User: How can a binder grip a largely helical surface where greasy side chains sit among charged and polar ones that are costly to strip of water? My target is the chromosome partition protein Smc from Pseudoalteromonas, and the binder is a nanobody.

Target: MKTPKKVTLVLLITTACLFDSHASTVKDYQLLVDKWLNLHKQRNQLIANWQSQKPLLEQRLRLLNIEKQRLKEKLAQSKQHNDEVSERRNQILLAQSKLESEQHELALWLEQSISYAHSQITSLPPPLANTWRQSLLQITDASTDSETLEVLLLLQSKRQAFNQRISFEKSKITLATGKHVLLEQIYIGEKLAYVSTPDGTQTGIGFVANNQWQWQLNNEMPYADFVKAKAMLQHRQEADFISLPVTLEQTQ

Starting nanobody: QVQLVETGGGLVQPGGSLRLSCTASGFKKNFGLMNWVRQAPGKGLEWLSLISGFGNIISYADSVKGRFTISRDNAKNTLYLQMNSLQPDDTAVYFCARSLVWDPENPLSYIDHWGQGTQVTVSS

Structure prediction before any mutation:
């Protein structure tokens, strides 16, 4: 019961104050008050310290968040820059691969074209065949693809020029029999020639059969017709038509 | 450092067969014509056969036509000569050779590189 305890407490306190050492009771009360004040002082210091530090910690947190966002942006930019460099590298590698493939195709085509040129030499008139052999000797292992192409173009140019003129040669020719004979030769393009010994005792033709240039000394062409054709060629007469025997037959 | 190296020579009985190989190295381009040439003891060089870079030209000397077969494997840079029905007069040193151009009247002309040769002996 709260009321009887209060009355009893007041009577006990009044009696104790009259007979007790007031210095001892006062000292115990002072110690409790001093502890209470010290606890309140510590509480107020903690609150004040927190109130002073809270804005600083919030500012640090804000600055750290800003720094974190800047680092995230730098990382994203670095990733984007690395992706752009990788894409450029891939584009360069693809362009290099395509260029290497095109260079390989050109080199193969040039080698095939040289091999084809070799196959055609046997069917060319001897003077044109010799011109082609000399030109092909310029192609070496050290030759560039450009230099090789220039030689191949020169072969075709020489062939075209030979087909656009009538030309005269005098040289030793090896017949199919293995006999070496000095012949005067009139070439009419790359497919036909008229030939005679210088003394006129033998006449004939040159032609292509079985992919080979061949000579036939059959004396069917009159020597006078050969002499007339030779005279026209040496005198460079105006564009007159000369009647020559045209025999376009394969002989066995 | 262009090199031609023949292998496959040896002793064989008359009527026998032998296959020669020639390995090419150091050539930068595959446009040359490859040849087989032989030299019998105390005799000059005899041209035997030719094959072009892509095999579109093949030619044989009359002395070996029908008995010898030339072939080429460009992937292996190797030239072959298959020799059948060998006789004692086929005894020679066999060379592989490269030529830049071909002249059928002078088949040994324009040879720029020779192998060291391989001995073929046909005897009983």
């Amino acid at each position: 019961m709260k009321t009887p305890k209060k009355v009893t407490l007041v009577l006990l306190i009044t009696t104790a104050c009259l007979f007790d050492s007031h210095a001892s009771t006062v000292k115990d009360y002072q110690l409790l008050v001093d502890k209470w004040l010290n606890l309140h002082k510590q509480r107020n210091q903690l609150i004040a310290n927190w109130q002073s530090q809270k804005p600083l910690l919030e500012q640090r947190l804000r600055l750290l968040n800003i720094e974190k966002q800047r680092l995230k942006e730098k990382l994203a930019q670095s990733k984007q820059h690395n992706d752009e460099v990788s894409e450029r590298r891939n584009q360069i590698l693809l362009a290099q691969s395509k260029l290497e493939s095109e260079q390989h195709e050109l080199a193969l085509w040039l080698e095939q074209s040289i091999s084809y040129a070799h196959s055609q030499i046997t069917s060319l008139p001897p003077p044109l065949a010799n011109t082609w052999r000399q030109s092909l000797l310029q192609i070496t292992d050290a030759s560039t693809d450009s230099e090789t192409l220039e030689v191949l173009l020169l072969l075709q140019s020489k062939r075209q020029a030979f087909n656009q003129r009538i030309s005269f040669e005098k040289s030793k020719i090896t017949l199919a029999t293995g006999k070496h004979v000095l012949l005067e030769q009139i070439y009419i393009g790359e497919k036909l020639a008229y030939v005679s010994t210088p003394d006129g005792t033998q006449t004939g033709i040159g032609f292509v059969a079985n992919n080979q240039w061949q000579w036939q000394l059959n004396n069917e062409m009159p020597y006078a017709d050969f002499v007339k054709a030779k005279a026209m060629l040496q005198h460079r007469q105006e564009a007159d038509f000369i009647s020559l025997p045209v025999t376009l037959e394969q002989t066995q | 450092q262009v090199q031609l190296v023949e292998t496959g020579g040896g002793l064989v009985q008359p009527g026998g067969s032998l296959r020669l190989s020639c390995t090419a190295s150091g050539f930068k381009k595959n446009f040359g014509l490859m040849n087989w040439v032989r030299q019998a003891p105390g005799k000059g060089l005899e041209w035997l056969s030719l094959i072009s870079g892509f095999g579109n030209i093949i030619s044989y000397a009359d002395s070996v036509k029908g008995r010898f077969t030339i072939s080429r494997d460009n992937a292996k840079n190797t030239l072959y000569l298959q020799m059948n029905s060998l006789q004692p007069d086929d005894t020679a040193v066999y060379f592989c050779a490269r030529s830049l151009v071909w002249d059928p009247e002078n088949p040994l002309s324009y040879i720029d590189h020779w192998g060291q040769g391989t001995q073929v002996t046909v005897s009983s």

Expert: In general, it must cover the nonpolar patches while giving buried polar groups new partners. All structures and binding effects here are computed predictions, and experiments might show otherwise. Numbering runs sequentially along each chain, without an antibody scheme. Each round is compared with the reference, the best design so far.

User: What happens with D to P at position 103 and E to N at position 105, both in CDR3?

Expert: The predicted effect is strongly negative. In the reference, binder D103 rests against target R133 and binder E105 grazes target T174; the variant has no reliable placement. Proline may distort the loop, but the two mutations cannot be separated here.

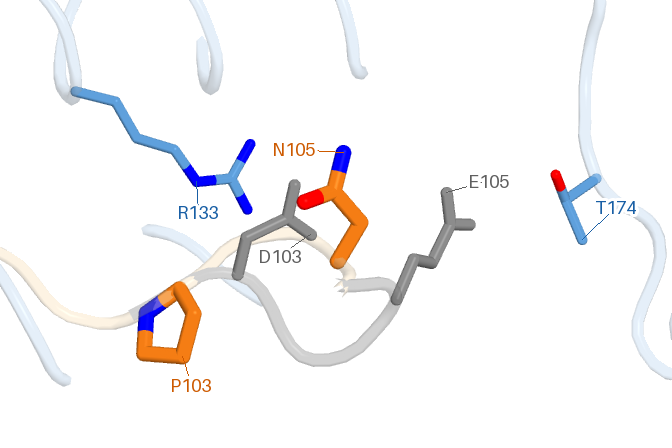
D to P at position 103 and E to N at position 105 are overlaid on the earlier pose, with old side chains gray, new ones orange, and target R133 and T174 blue. Here and below, any dashes link polar atoms that lie close in one sampled model; the text counts only contacts that most of the models share.

User: And G to S at position 55, in CDR2, with E to D at position 105?

Expert: The predicted effect is positive, and both mutations enter the reference. Position 55 has no steady target contact before or after, position 105 still grazes target T174, and binder W102 loses its packing against target T122. These contacts do not explain the gain, and neither mutation can take sole credit.

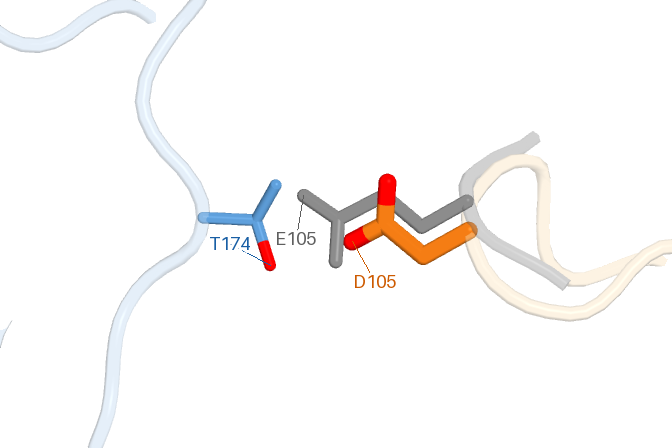
E to D at position 105 is shown beside target T174.

User: What about F to H at position 54 with I to L at position 57, both in CDR2?

Expert: This pair has a negative predicted effect. Binder F54 lies against target L108, E111, Q112 and S115, and binder I57 against target H118 and S119. The variant sits differently, with its H54 on target T140 and its L57 just reaching target Q138. Leaving that helix plausibly accounts for the cost.

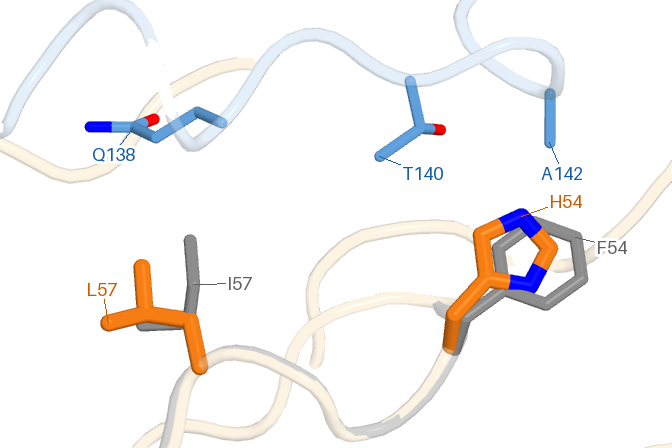
F to H at position 54 and I to L at position 57 appear near target Q138, T140 and A142, with the old binder overlaid on the new pose.

User: How does K to R at position 29, in CDR1, fare?

Expert: The predicted effect is about neutral, so lysine stays. It forms a hydrogen bond to the target S143 backbone and a salt bridge with target D145. Arginine instead pairs with target E111 and hydrogen-bonds to target T148 and the T140 backbone. Binder K28 takes over the S143 bond, while binder N30 loses its bond to E111. The exchanges seem to cancel.

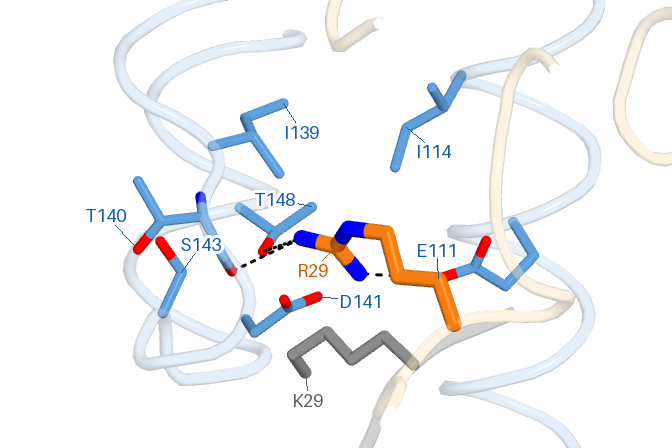
K to R at position 29 is shown among target E111, I114, I139, T140, D141, S143 and T148.

User: What does N to D at position 56, in CDR2, do?

Expert: Its predicted effect is strongly negative. Binder N56 hydrogen-bonds to both the backbone and side chain of target S115, whereas the variant finds no dependable pose. Aspartate has nearly the same shape, but adds a charge and cannot donate a hydrogen bond, either of which could matter.

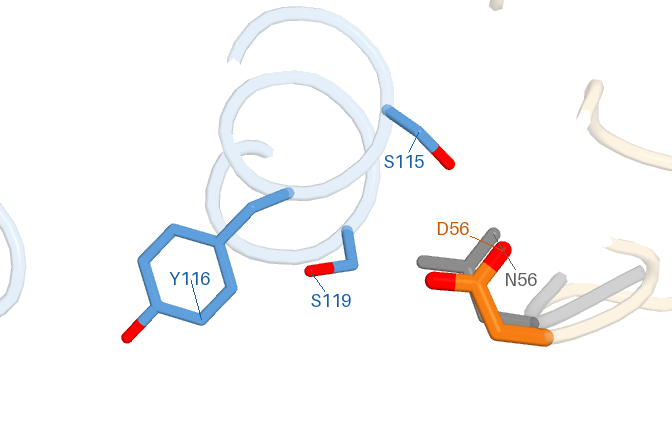
N to D at position 56 is overlaid on the earlier pose near target S115, Y116 and S119.

User: And F to I at position 54 together with D to P at position 103?

Expert: The predicted effect is strongly negative. The reference lays its F54 along the target helix and its D103 against target R133, but the variant cannot be placed with confidence. Both rounds containing this proline fare badly, which casts suspicion on it without clearing the isoleucine.

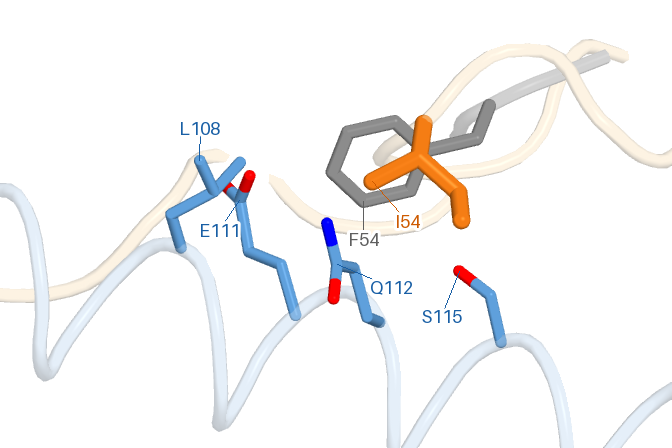
F to I at position 54 is shown with target L108, E111, Q112 and S115.

User: What comes of N to F at position 56?

Expert: A large negative effect is predicted, with no trustworthy pose. Phenylalanine cannot reproduce the amide's hydrogen bonds to target S115, and its ring may be too bulky for this spot.

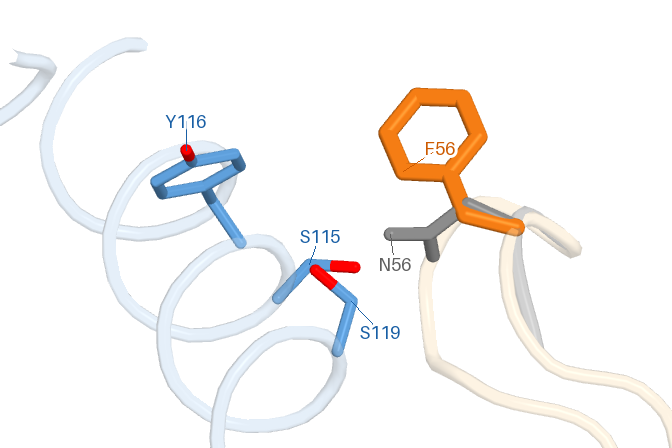
N to F at position 56 is overlaid on the earlier pose beside target S115, Y116 and S119.

User: What about I to L at position 57 alone?

Expert: The predicted effect is strongly positive, and L57 joins the reference. Like isoleucine, it lies against target H118 and S119. Elsewhere, binder S52 and the binder F54 backbone gain hydrogen bonds to target S115, binder F31 gains contact with target D141, and binder N56 loses its bond to the S115 backbone. Moving the side chain's branch outward may let CDR2 settle better. This also points to H54 as the liability in the earlier pairing with L57.

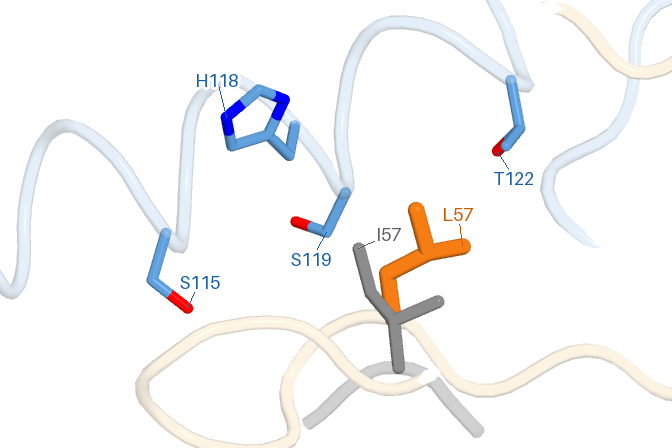
I to L at position 57 is shown with target S115, H118, S119 and T122.

User: How does D to W at position 103 turn out?

Expert: Strongly negative, by prediction. Aspartate sits against target R133, while the tryptophan variant has no reliable placement. A small acidic group probably suits that positively charged neighbour better than a bulky ring does.

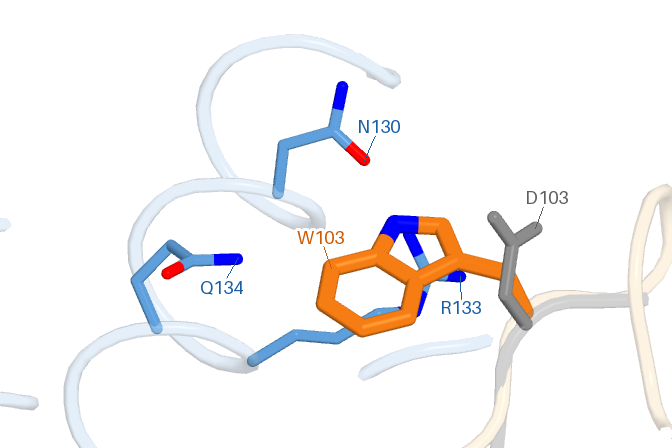
D to W at position 103 is overlaid on the earlier pose near target N130, R133 and Q134.

User: And F to I at position 31, in CDR1, with L to R at position 100, in CDR3?

Expert: Together they have a negative predicted effect. Binder F31 covers target I114, I139, T140 and D141, and binder L100 meets target L137. The variant adopts another pose, where its I31 has no steady contact and its R100 only brushes target E147 and E150. Lost nonpolar packing is a likely cause, though either mutation could be responsible.

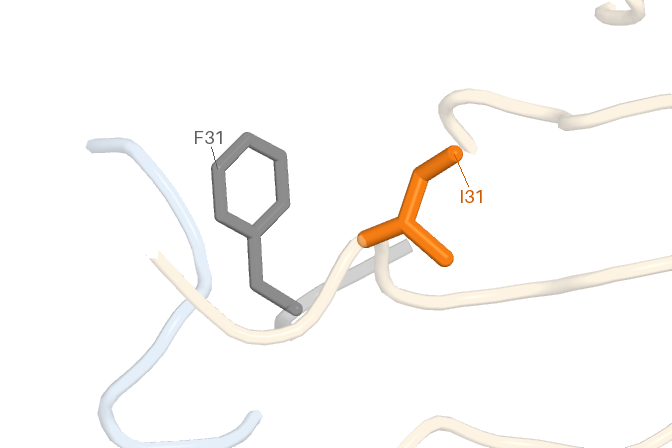
F to I at position 31 is shown with the old binder overlaid on the new pose and no target residue close enough to draw.

User: What does F to S at position 54 do?

Expert: The predicted effect is strongly negative. The backbone hydrogen bond to target S115 survives, but the ring's packing against target L108, E111, Q112 and S115 disappears. That suggests the ring matters in itself: even polar residues offer carbon surfaces for it to cover.

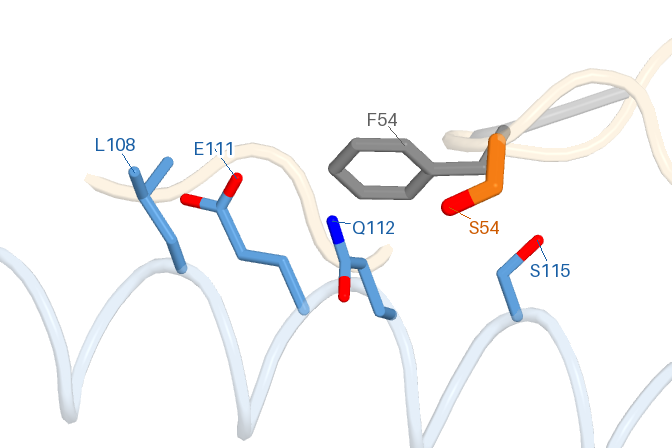
F to S at position 54 is shown against target L108, E111, Q112 and S115.

User: And D to E at position 105?

Expert: Essentially no change is predicted, so D105 stays. The longer glutamate turns a glancing contact with target T174 into packing and a hydrogen bond. An added bond need not help, perhaps because it merely replaces one with water.

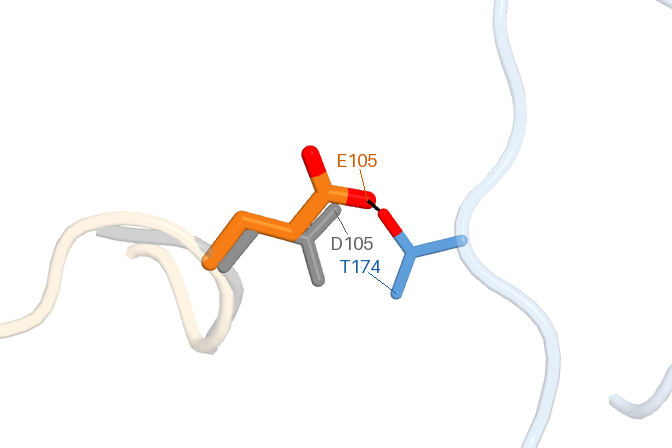
D to E at position 105 is shown beside target T174.

User: What happens with N in place of the ring, F to N at position 54?

Expert: This mutation has a strongly negative predicted effect. Asparagine touches and hydrogen-bonds to target S115 but gives up target L108, E111 and Q112. Binder S52 and N56 lose their bonds to S115, with N56 turning to target S119. As with serine, polar contacts appear to be a poor substitute for broad packing.

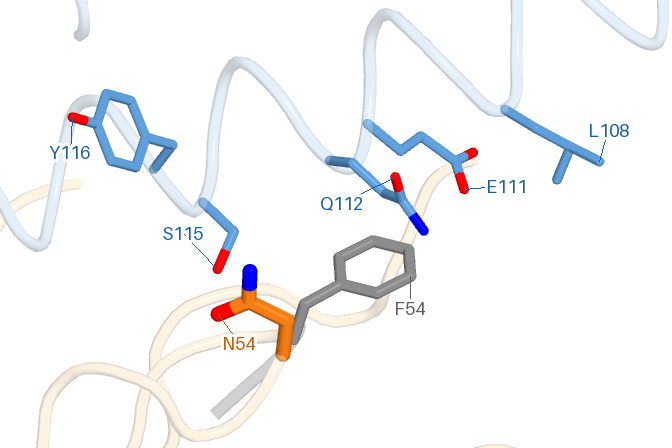
F to N at position 54 is shown with target L108, E111, Q112, S115 and Y116.

User: How about N to Y at position 56?

Expert: The predicted effect is strongly negative. Binder N56 rests against target S115 and hydrogen-bonds to it, while the variant has no dependable pose. Taken with aspartate and phenylalanine, tyrosine suggests that this position needs a compact, neutral, polar side chain.

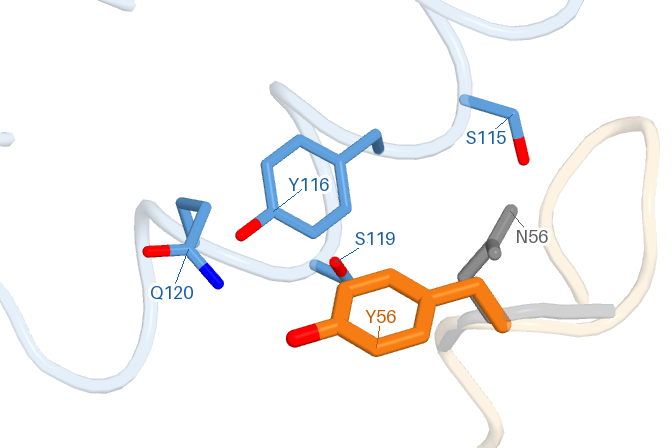
N to Y at position 56 is overlaid on the earlier pose near target S115, Y116, S119 and Q120.

User: And K to R at position 29 with V to P at position 101, in CDR3?

Expert: A large negative effect is predicted. Position 29 trades target S143 and D145 for a hydrogen bond to target T148. Proline keeps valine's contacts with target R133 and L137 but loses H118 and L136, and binder F31 comes away from target I139, T140 and D141. Arginine alone is about neutral in an earlier reference, so proline is the likelier cause, though it is not tested separately.

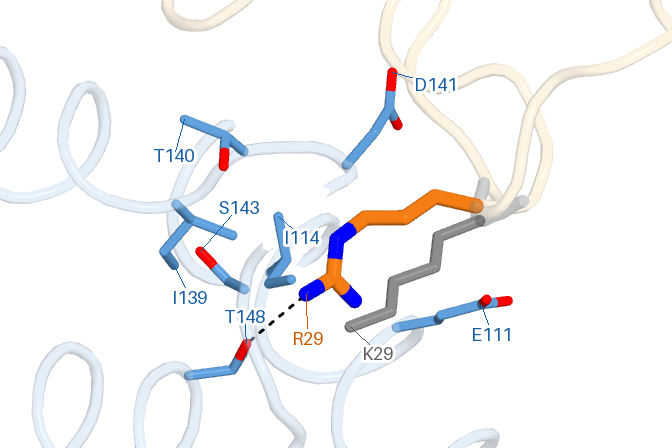
K to R at position 29 is shown with target E111, I114, I139, T140, D141, S143 and T148.

User: What about F to R at position 54?

Expert: The predicted effect is strongly negative. The pose changes, and arginine leaves the helix that phenylalanine covers to lie against target T140 and form a salt bridge with target D141. The new charge pair apparently cannot repay the lost packing.

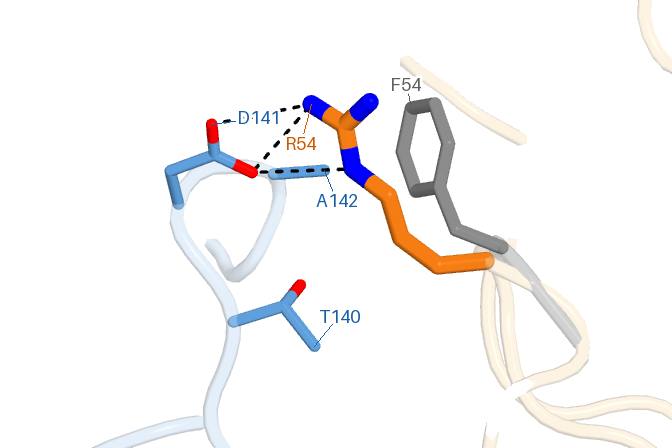
F to R at position 54 appears near target T140, D141 and A142, with the old binder overlaid on the new pose.

User: And K to H at position 29 with L to M at position 57?

Expert: For this pair the predicted effect is strongly negative. Binder K29 engages target S143 and D145, and binder L57 meets target H118 and S119, but the variant cannot be placed reliably. Histidine is shorter than lysine and mostly uncharged, and methionine is more flexible than leucine; either could contribute.

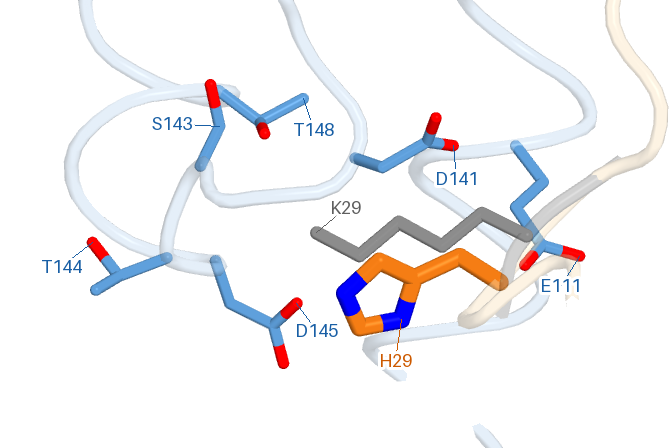
K to H at position 29 is overlaid on the earlier pose among target E111, D141, S143, T144, D145 and T148.

User: Which design ranks best overall?

Expert: The one carrying G to S at position 55, I to L at position 57 and E to D at position 105. Relative to the start, the predicted effect is strongly positive, and its interface is modelled with confidence.

Best design: QVQLVETGGGLVQPGGSLRLSCTASGFKKNFGLMNWVRQAPGKGLEWLSLISGFSNLISYADSVKGRFTISRDNAKNTLYLQMNSLQPDDTAVYFCARSLVWDPDNPLSYIDHWGQGTQVTVSS

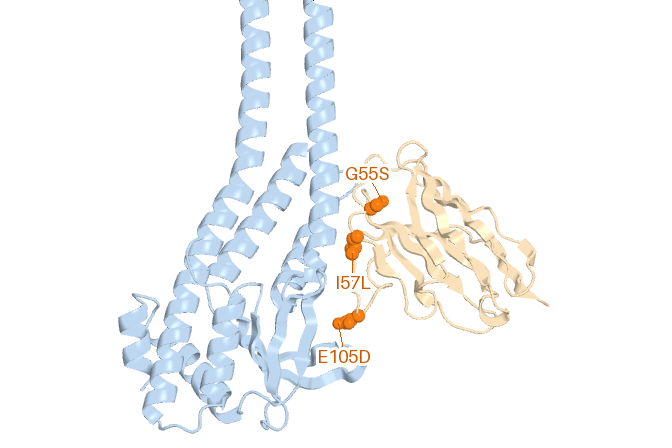
The whole complex shows the target in pale blue and the binder in pale orange, with side chains that differ from the start as orange spheres.

User: So what does this target want from a binder?

Expert: The predictions favor a CDR2 fitted to the helix around target S115: a phenyl ring at binder position 54, a small neutral amide at 56, leucine at 57, and a hydrogen bond from S52. They also favor nonpolar side chains at binder positions 31, 100 and 101, covering target I114, I139, L136 and L137, though that evidence comes from paired mutations.

Around this core, binder K29 and the unvaried R98 pair with target D145 and D141, and the small, acidic binder D103 meets target R133. Position 29 accepts lysine or arginine, and 105 accepts either acid. The predictions disfavor polar or charged replacements at 54, aspartate or aromatic rings at 56, tryptophan at 103 and, less certainly, proline at 101 or 103.